Single replacements in a minibinder against L-rhamnose mutarotase

The target was L-rhamnose mutarotase from Lacipirellulaceae, possibly one domain of the full protein.

Target sequence: MGAHYGPTNPSPEEQVASGVRRFASFVELVPEQEQQYRKMHAEVWPQVVAACKRANMRNYCIWIQEIGDKKYVFRHFEYTGSDPEADFAAVAEDPTIKEQWWPLTDGCMRPVPGTPADEMWREADLAMHLP

Starting binder sequence: SSSEEKKEIKKSLEKLSNAELEKLYKELSKTAEKVSKKADKISKSIMESQEYMIKRLLKKLKSDDDSDEKAEKALRSYLAIFYFVVRENILFIN

Backbone model:
């Protein structure tokens, strides 16, 4: 009952060896806050953009989709660094992100079922990558 | 500034046990209920989201009875923001 790795689904070890890891995750969007969320992401603050770039994140995409009677946010980004724990911790400790950006975006989101209690976003497994 | 106030709150929370944090949360939640009725839409949504996350973390920490550093750090982070936003909104009661 595990993952199926192959030529177009790299194992975690193969992703590390390639120098690029891909992260995908999702969360419920609070309906009353959708326009706030969209407005914030139509013009992401320069300080937030800079913090993400310093953390070796690129091709950062966010999608919004209605499923049933709820809306969800899906995100994907590539990570090109060698120490994601340190890089993601630096993002989490950026004063603008920690004290302003994330509290505002957290107000727009709710974890979906199955999300670890200490996380807002639920991670999705990589199943396929075509260069 | 508000940045320095948030740092001071977080520093104070680092001194508290999980049981003391739960007691603080319960007291803050009562105040939050009062202030949220008059809070603006954004403040209300922040308070609701932080409270949701705090409750999930408190439940996890009580049921496992083990020390989970990641969960404890997250609890303090959410509670610090919750405390700050509640305090900022107290003026609207008076």
């Amino acid at each position: 009952m595990g993952a199926h790795y192959g030529p177009t689904n790299p194992s975690p070890e193969e992703q590390v060896a390639s120098g690029v890891r891909r992260f995908a995750s999702f969360v419920e969007l609070v309906p009353e806050q959708e326009q706030q969320y969209r407005k914030m992401h139509a013009e992401v603050w320069p300080q937030v953009v800079a913090a993400c770039k310093r953390a070796n994140m690129r091709n950062y995409c966010i999608w919004i989709q209605e499923i049933g009677d709820k809306k969800y946010v899906f995100r994907h980004f590539e990570y090109t660094g060698s120490d994601p724990e340190a890089d993601f911790a630096a993002v989490a400790e950026d004063p603008t992100i920690k004290e302003q950006w994330w509290p505002l975006t957290d107000g727009c989101m709710r974890p979906v079922p199955g999300t670890p209690a200490d996380e807002m976003w639920r991670e999705a497994d990589l199943a396929m990558h075509l260069p | 500034s508000s940045s320095e106030e948030k740092k001071e709150i977080k520093k104070s929370l680092e001194k508290l046990s999980n049981a003391e944090l739960e007691k603080l949360y319960k007291e803050l939640s009562k105040t939050a209920e009062k202030v949220s009725k008059k809070a603006d839409k954004i403040s209300k949504s922040i308070m609701e989201s932080q409270e949701y996350m705090i409750k999930r973390l408190l439940k996890k920490l009580k049921s496992d009875d083990d020390s989970d550093e990641k969960a404890e750090k997250a609890l303090r982070s959410y509670l610090a923001i919750f405390y700050f936003v509640v305090r900022e909104n107290i003026l609207f009661i008076n």

All structures and binding changes described here were predicted by a computational model, and none was measured.

(1) R56K was scored, and the verdict was a large predicted loss. In the starting design, R56 on binder helix 3 lay against target P111 and A117 and hydrogen-bonded to the backbone of T115, P116 and E119. With lysine, the model could not place the binder reliably. Lysine keeps the positive charge but lacks the broad guanidinium group that lets arginine reach several backbone oxygens at once, so charge alone was probably insufficient for this target loop. The starting design remained the parent sequence.

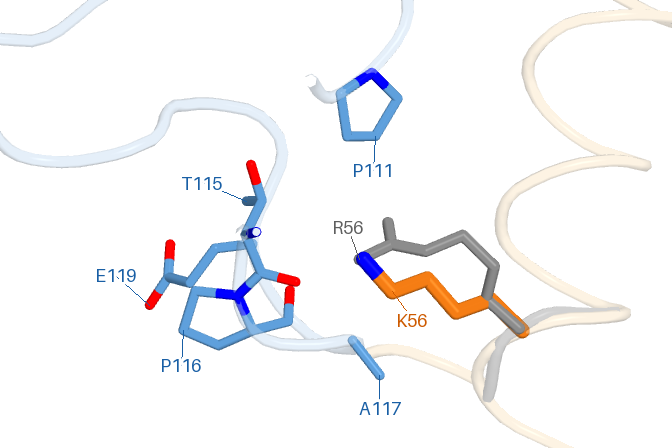
R56K laid onto the earlier design's pose near target P111, T115, P116, A117 and E119, with the old side chain in gray, the new one in orange and target residues in blue. In every panel, a dashed line is a polar contact in that particular model; the text follows the consensus of the predictions, so the two can differ.

(2) When S49P was introduced, the model predicted much looser binding. S49, also on binder helix 3, had made a hydrogen bond to the backbone of target D106, and the mutant gave no dependable binding arrangement. Proline has neither a hydroxyl nor a backbone NH, so it may have both removed that bond and distorted the helix carrying much of the interface. The replacement was discarded.

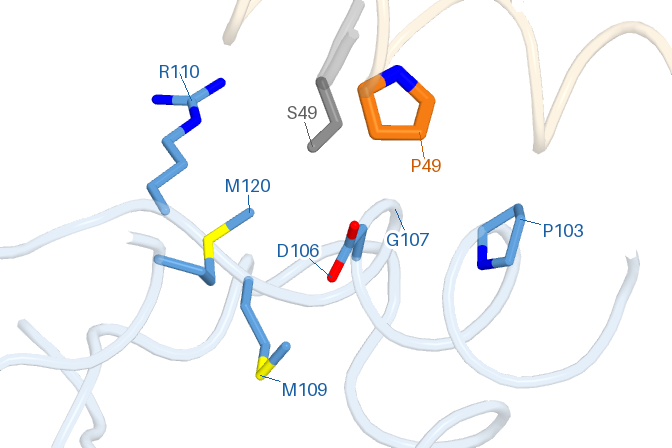
S49P with target P103, D106, G107, M109, R110 and M120.

(3) Binding to the target under K10R was predicted to improve. K10 on binder helix 1 had rested against target K98, placing like charges close together. Arginine kept that contact and added a salt bridge to target E99, while binder S3 lost its hydrogen bond to E99. The longer side chain presumably reached the acid more easily, and the new ion pair appeared to outweigh the lost bond. This mutant became the parent sequence.

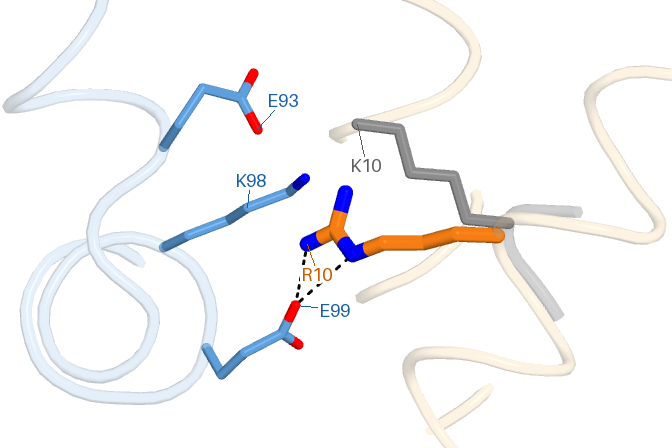
K10R with target E93, K98 and E99.

(4) As a variant of the parent sequence, L57I was predicted to be a much stronger binder. L57 on binder helix 3 had touched target A117 and D118. Isoleucine touched only D118, while binder M53 gained a contact with target E119. The β-branched side chain may have let the helix settle better against this loop, although so modest a rearrangement did not fully explain the size of the gain. L57I was carried forward alongside K10R.

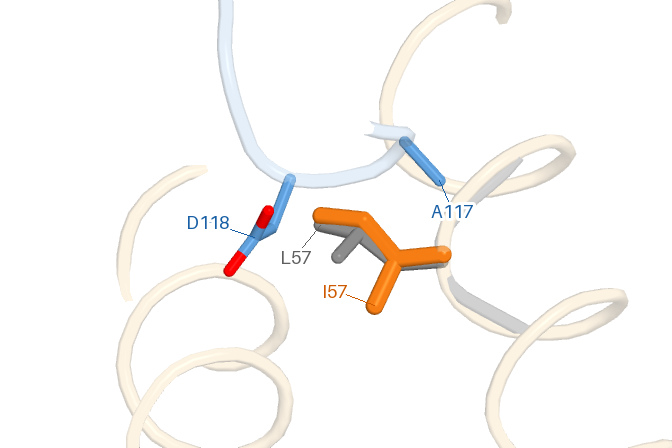
L57I with target A117 and D118.

(5) Scoring E48D returned a verdict of predicted gain. E48 on binder helix 3 had formed a salt bridge with target R110 in the starting design, but only grazed it in the parent sequence, and aspartate did the same. Elsewhere, binder K73 lost its salt bridge to target E93. An acid suits the neighborhood of an arginine, but the contacts did not explain why the shorter one was preferred. The parent sequence now carried K10R/E48D/L57I.

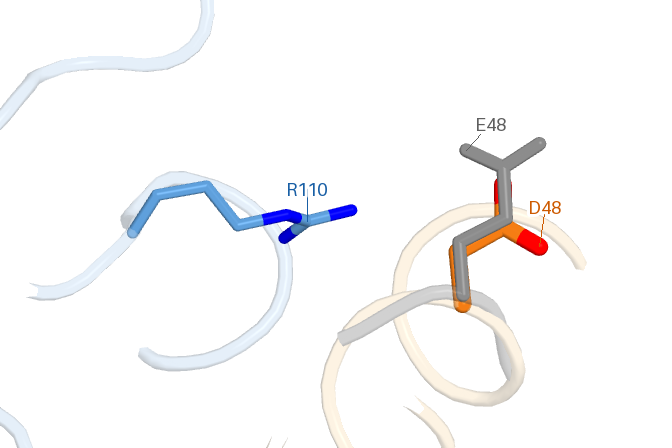
E48D with target R110.

(6) With the reversion R10K introduced, looser binding was predicted. Binder R10 had leaned on target K98 and formed a salt bridge with E99, whereas lysine retained only the unfavorable proximity to K98. Binder S3 and K6 regained their hydrogen bonds to E99, and K6 again rested against it, but this apparently did not compensate. The result agreed with mutant 3 in pointing to the value of the ion pair, and arginine was kept.

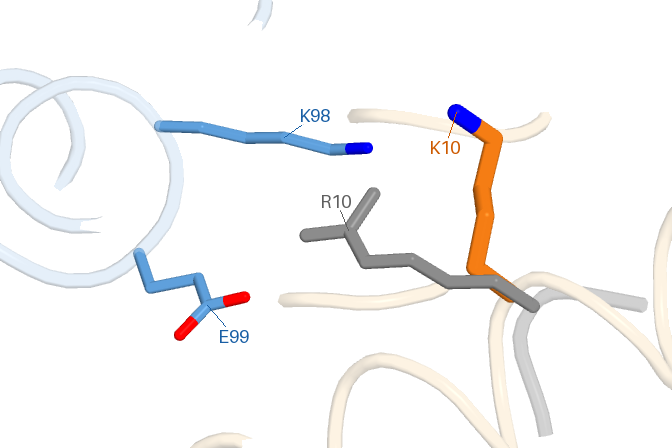
R10K with target K98 and E99.

(7) Predicted binding under R10E was severely impaired. Glutamate lost the salt bridge to target E99 and only brushed K98, although binder S3 and K6 hydrogen-bonded to E99. More distant contacts also disappeared: binder Q50 lost its hydrogen bond to target D106, K70 its salt bridge to D118, and A71 its contact with D118. An acid might have been expected to pair with K98, but the series of arginine, lysine and glutamate suggested that complementing E99 mattered more. The parent sequence was unchanged.

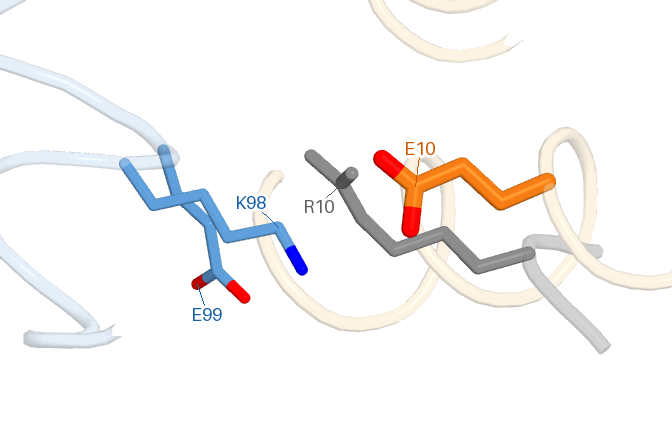
R10E with target K98 and E99.

(8) Relative to the parent sequence, S45G was predicted to be about as effective a binder. S45 on binder helix 3 had fitted against target Q33 and G107, which glycine scarcely reached. Binder K41 gained a backbone hydrogen bond to Q33, I42 met Q36, and K73 regained its salt bridge to E93. In exchange, K41 no longer lay against target E32, S49 no longer lay against D106, and Q50 lost its hydrogen bond to D106. These shifts seemed to cancel, suggesting that the serine side chain was dispensable. With no advantage predicted, glycine was not adopted.

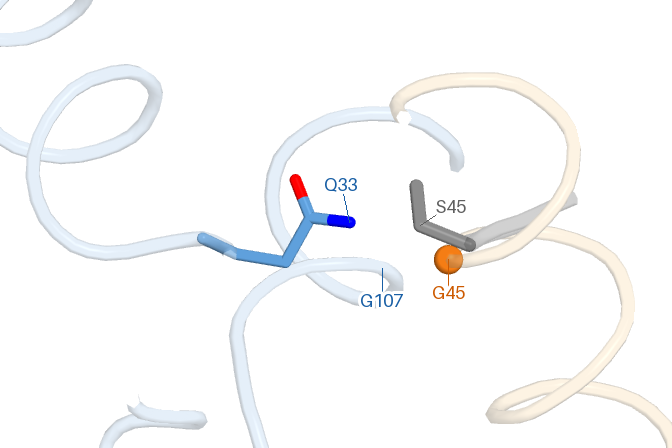
S45G with target Q33 and G107.

(9) I42L was evaluated, and the verdict was a predicted loss. I42 on binder helix 3 had made only marginal contact with target Q36 and L104, and leucine sat firmly against both. Salt bridges also formed from binder K60 to target D118 and from K73 to E93. However, binder K41 lost its hydrogen bond to the E32 backbone, and S49 eased away from D106. Closer packing at position 42 may have nudged the helix out of a better fit nearby. Isoleucine was retained.

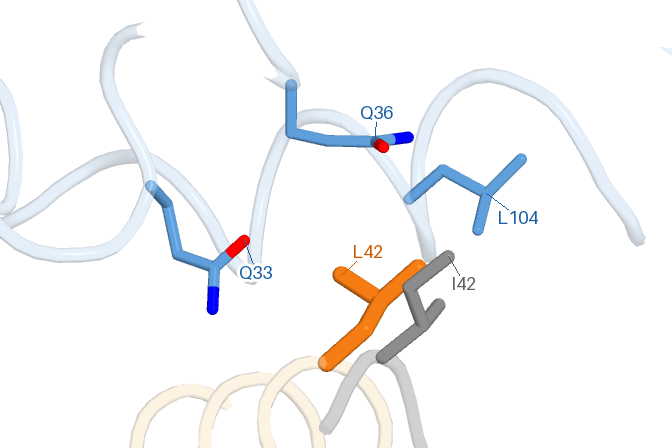
I42L with target Q33, Q36 and L104.

(10) Introducing R56F led to a prediction of far looser binding. In the parent sequence, binder R56 lay along target P111 and A117 and hydrogen-bonded to the backbone of T115, P116 and A117. No reliable complex was obtained with phenylalanine, which offers a flat surface for packing but no side-chain hydrogen-bond donor. Together with R56K, this suggested that the loop needed arginine's combination of reach and multiple donors. The mutant was set aside.

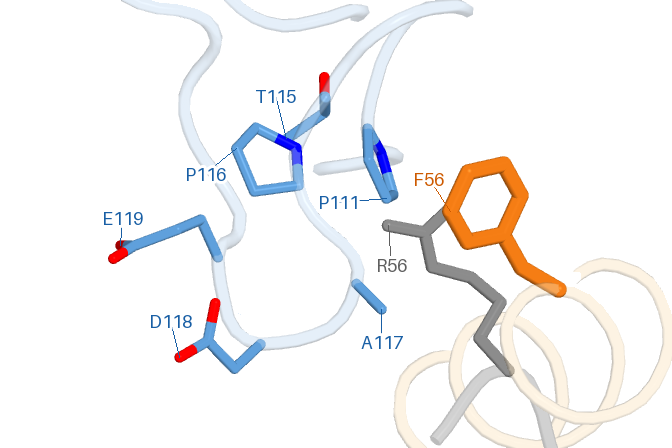
R56F with target P111, T115, P116, A117, D118 and E119.

(11) Binding under I57K was predicted to be greatly impaired. Binder I57 had rested on target D118, and with lysine the model could not settle on a placement for the binder. Although D118 and E119 are acidic, a positive charge here brought no evident benefit. Since leucine and isoleucine both supported a complex, the position probably required nonpolar packing, whether against the target or within the binder itself. Isoleucine stayed.

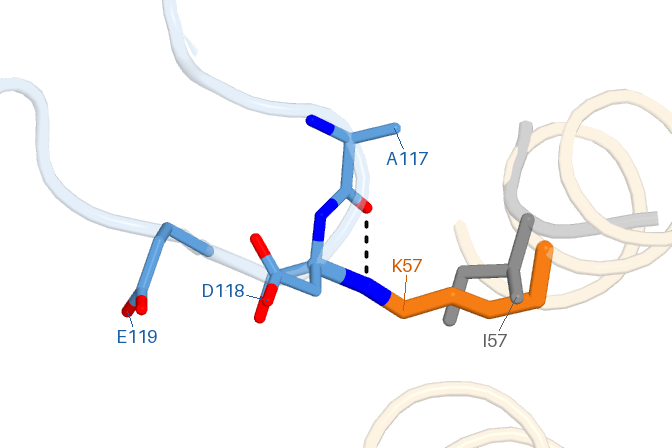
I57K with target A117, D118 and E119.

(12) Compared with the parent sequence, S45E was predicted to be a much weaker binder. Binder S45 had sat close against target Q33 and G107, and the mutant yielded no trustworthy docked structure. Because glycine was tolerated here, loss of the serine hydroxyl was an unlikely cause. More plausibly, the helix approached G107 too closely to accommodate a longer, charged side chain. The replacement was not carried forward.

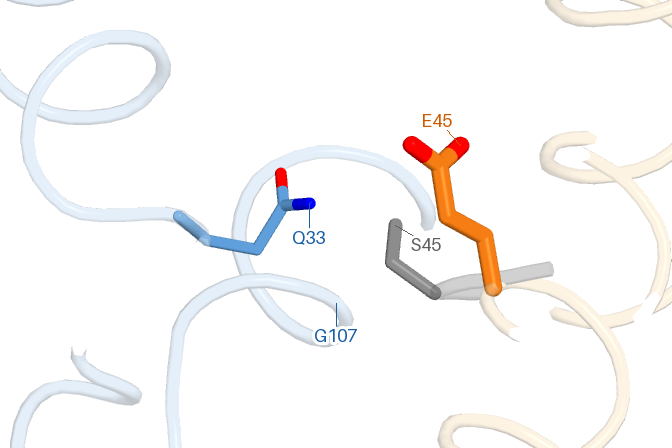
S45E laid onto the earlier design's pose, with target Q33 and G107.

(13) I46G was scored, with a large predicted loss as the verdict. I46 on binder helix 3 had covered target P103, whereas glycine left that ring and only skimmed G107. Binder R10 lost its salt bridge to E99, and S49 and Q50 lost contacts with D106. New contacts from binder K6 to target E99 and from K60 to D118 did not make up the difference. The replacement probably removed a hydrophobic anchor and may also have made the helix less stable. I46 was kept.

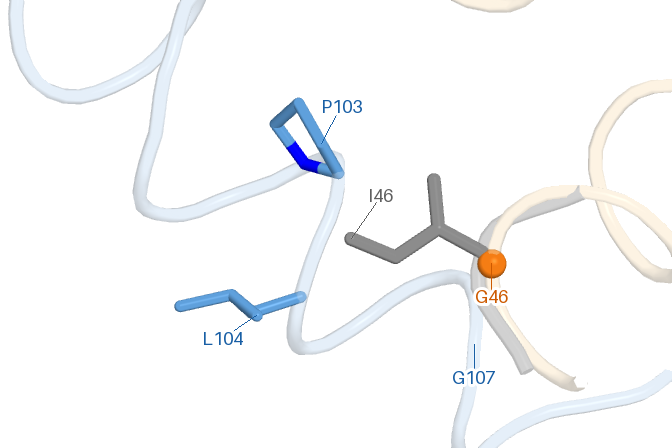
I46G with target P103, L104 and G107.

(14) When F84Q was introduced, predicted binding held roughly steady. F84 on binder helix 4 had been only just within reach of target E99, as was the glutamine, and no other contacts changed. The position appeared peripheral enough to accept either an aromatic or a polar side chain. The parent sequence kept its phenylalanine.

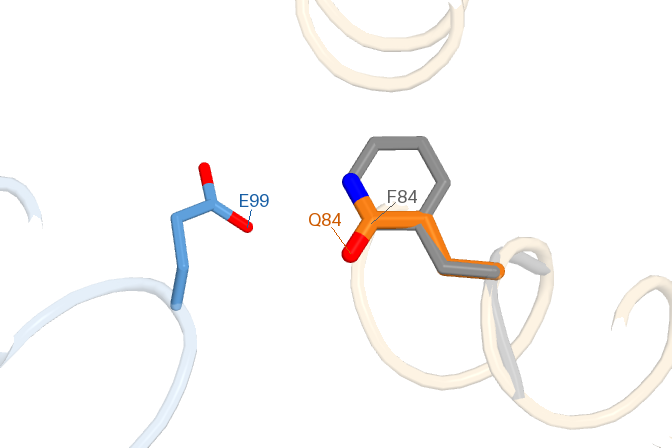
F84Q with target E99.

(15) Under D48Q, binding to the target was predicted to be impaired. Both aspartate and glutamine at this binder position made only glancing contact with target R110, so the contacts did not distinguish them. Removing the negative charge may have weakened a longer-range attraction to R110, although charge alone could not account for the earlier preference for aspartate over glutamate. D48 was retained.

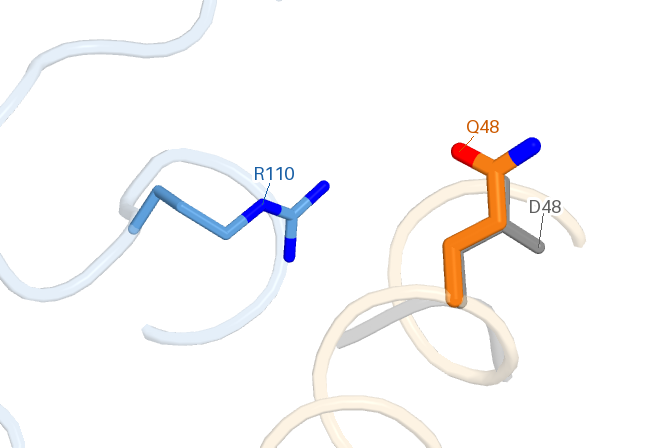
D48Q with target R110.

(16) As a variant of the parent sequence, K73N was expected to bind much more weakly. K73 on binder helix 4 had been only loosely in touch with target E93, and asparagine made no consistent contact with the target. Binder R10 also lost its packing against K98 and its salt bridge to E99, while S3 and K6 engaged E99 instead. The penalty was larger than the faint original contact implied. The long, positive lysine may have helped orient the binder toward this acidic region, and it was kept.

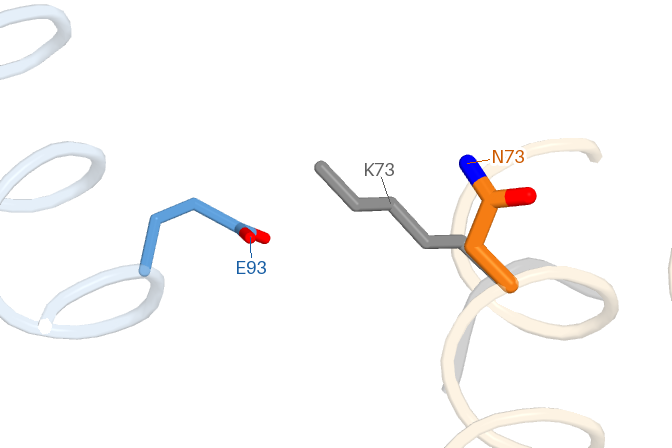
K73N with target E93.

(17) Scoring K70M gave a verdict of predicted loss. K70 on binder helix 4 had formed salt bridges with target D118 and E119, while methionine, similar in length but uncharged, made only slight contact with D118. Binder K60 picked up a salt bridge to D118, and K6 engaged E99 through packing and a hydrogen bond to its backbone. These gains apparently could not replace a positive charge positioned to reach both acids. The replacement was dropped.

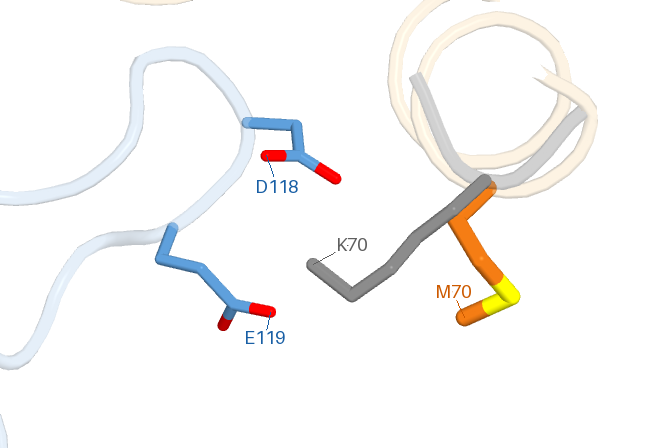
K70M with target D118 and E119.

The best design overall was K10R/E48D/L57I, which had a confidently modelled interface and was predicted to bind far better than the starting design.

Final binder sequence: SSSEEKKEIRKSLEKLSNAELEKLYKELSKTAEKVSKKADKISKSIMDSQEYMIKRILKKLKSDDDSDEKAEKALRSYLAIFYFVVRENILFIN

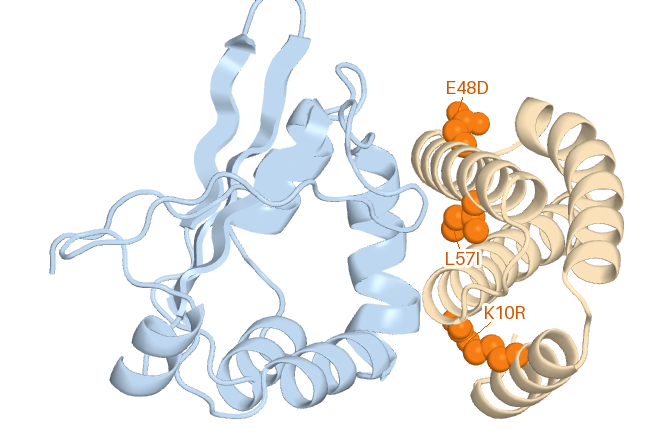
The whole final complex, with the target in pale blue, the binder in pale orange and the side chains that differ from the start as orange spheres.

The predictions favored a binder whose helix 3 ran closely along target residues 103–120. Its most demanding positions called for arginine at 56 to hydrogen-bond to the T115–A117 backbone, a hydrophobic side chain at 46 to cover P103, and isoleucine at 57 beside D118. A small residue suited position 45 opposite G107, and serine at 49 supplied a hydrogen bond to the D106 backbone. Binder K41, Q50, Y52, M53, K60, A71 and I81 also contacted the target in the final model, but their preferences were not tested.

Around this core, the predictions favored charges complementary to the target: arginine at binder position 10 for E99, lysine at 70 for D118 and E119, lysine at 73 near E93, and aspartate at 48 near R110. They disfavored proline at 49, glycine at 46, glutamate at 10 or 45, lysine at 57, and the neutral replacements tried at 48, 70 and 73. Even the conservative replacements R56K and I42L lowered predicted binding, so neither a similar side chain nor additional local contact was enough to ensure a good fit.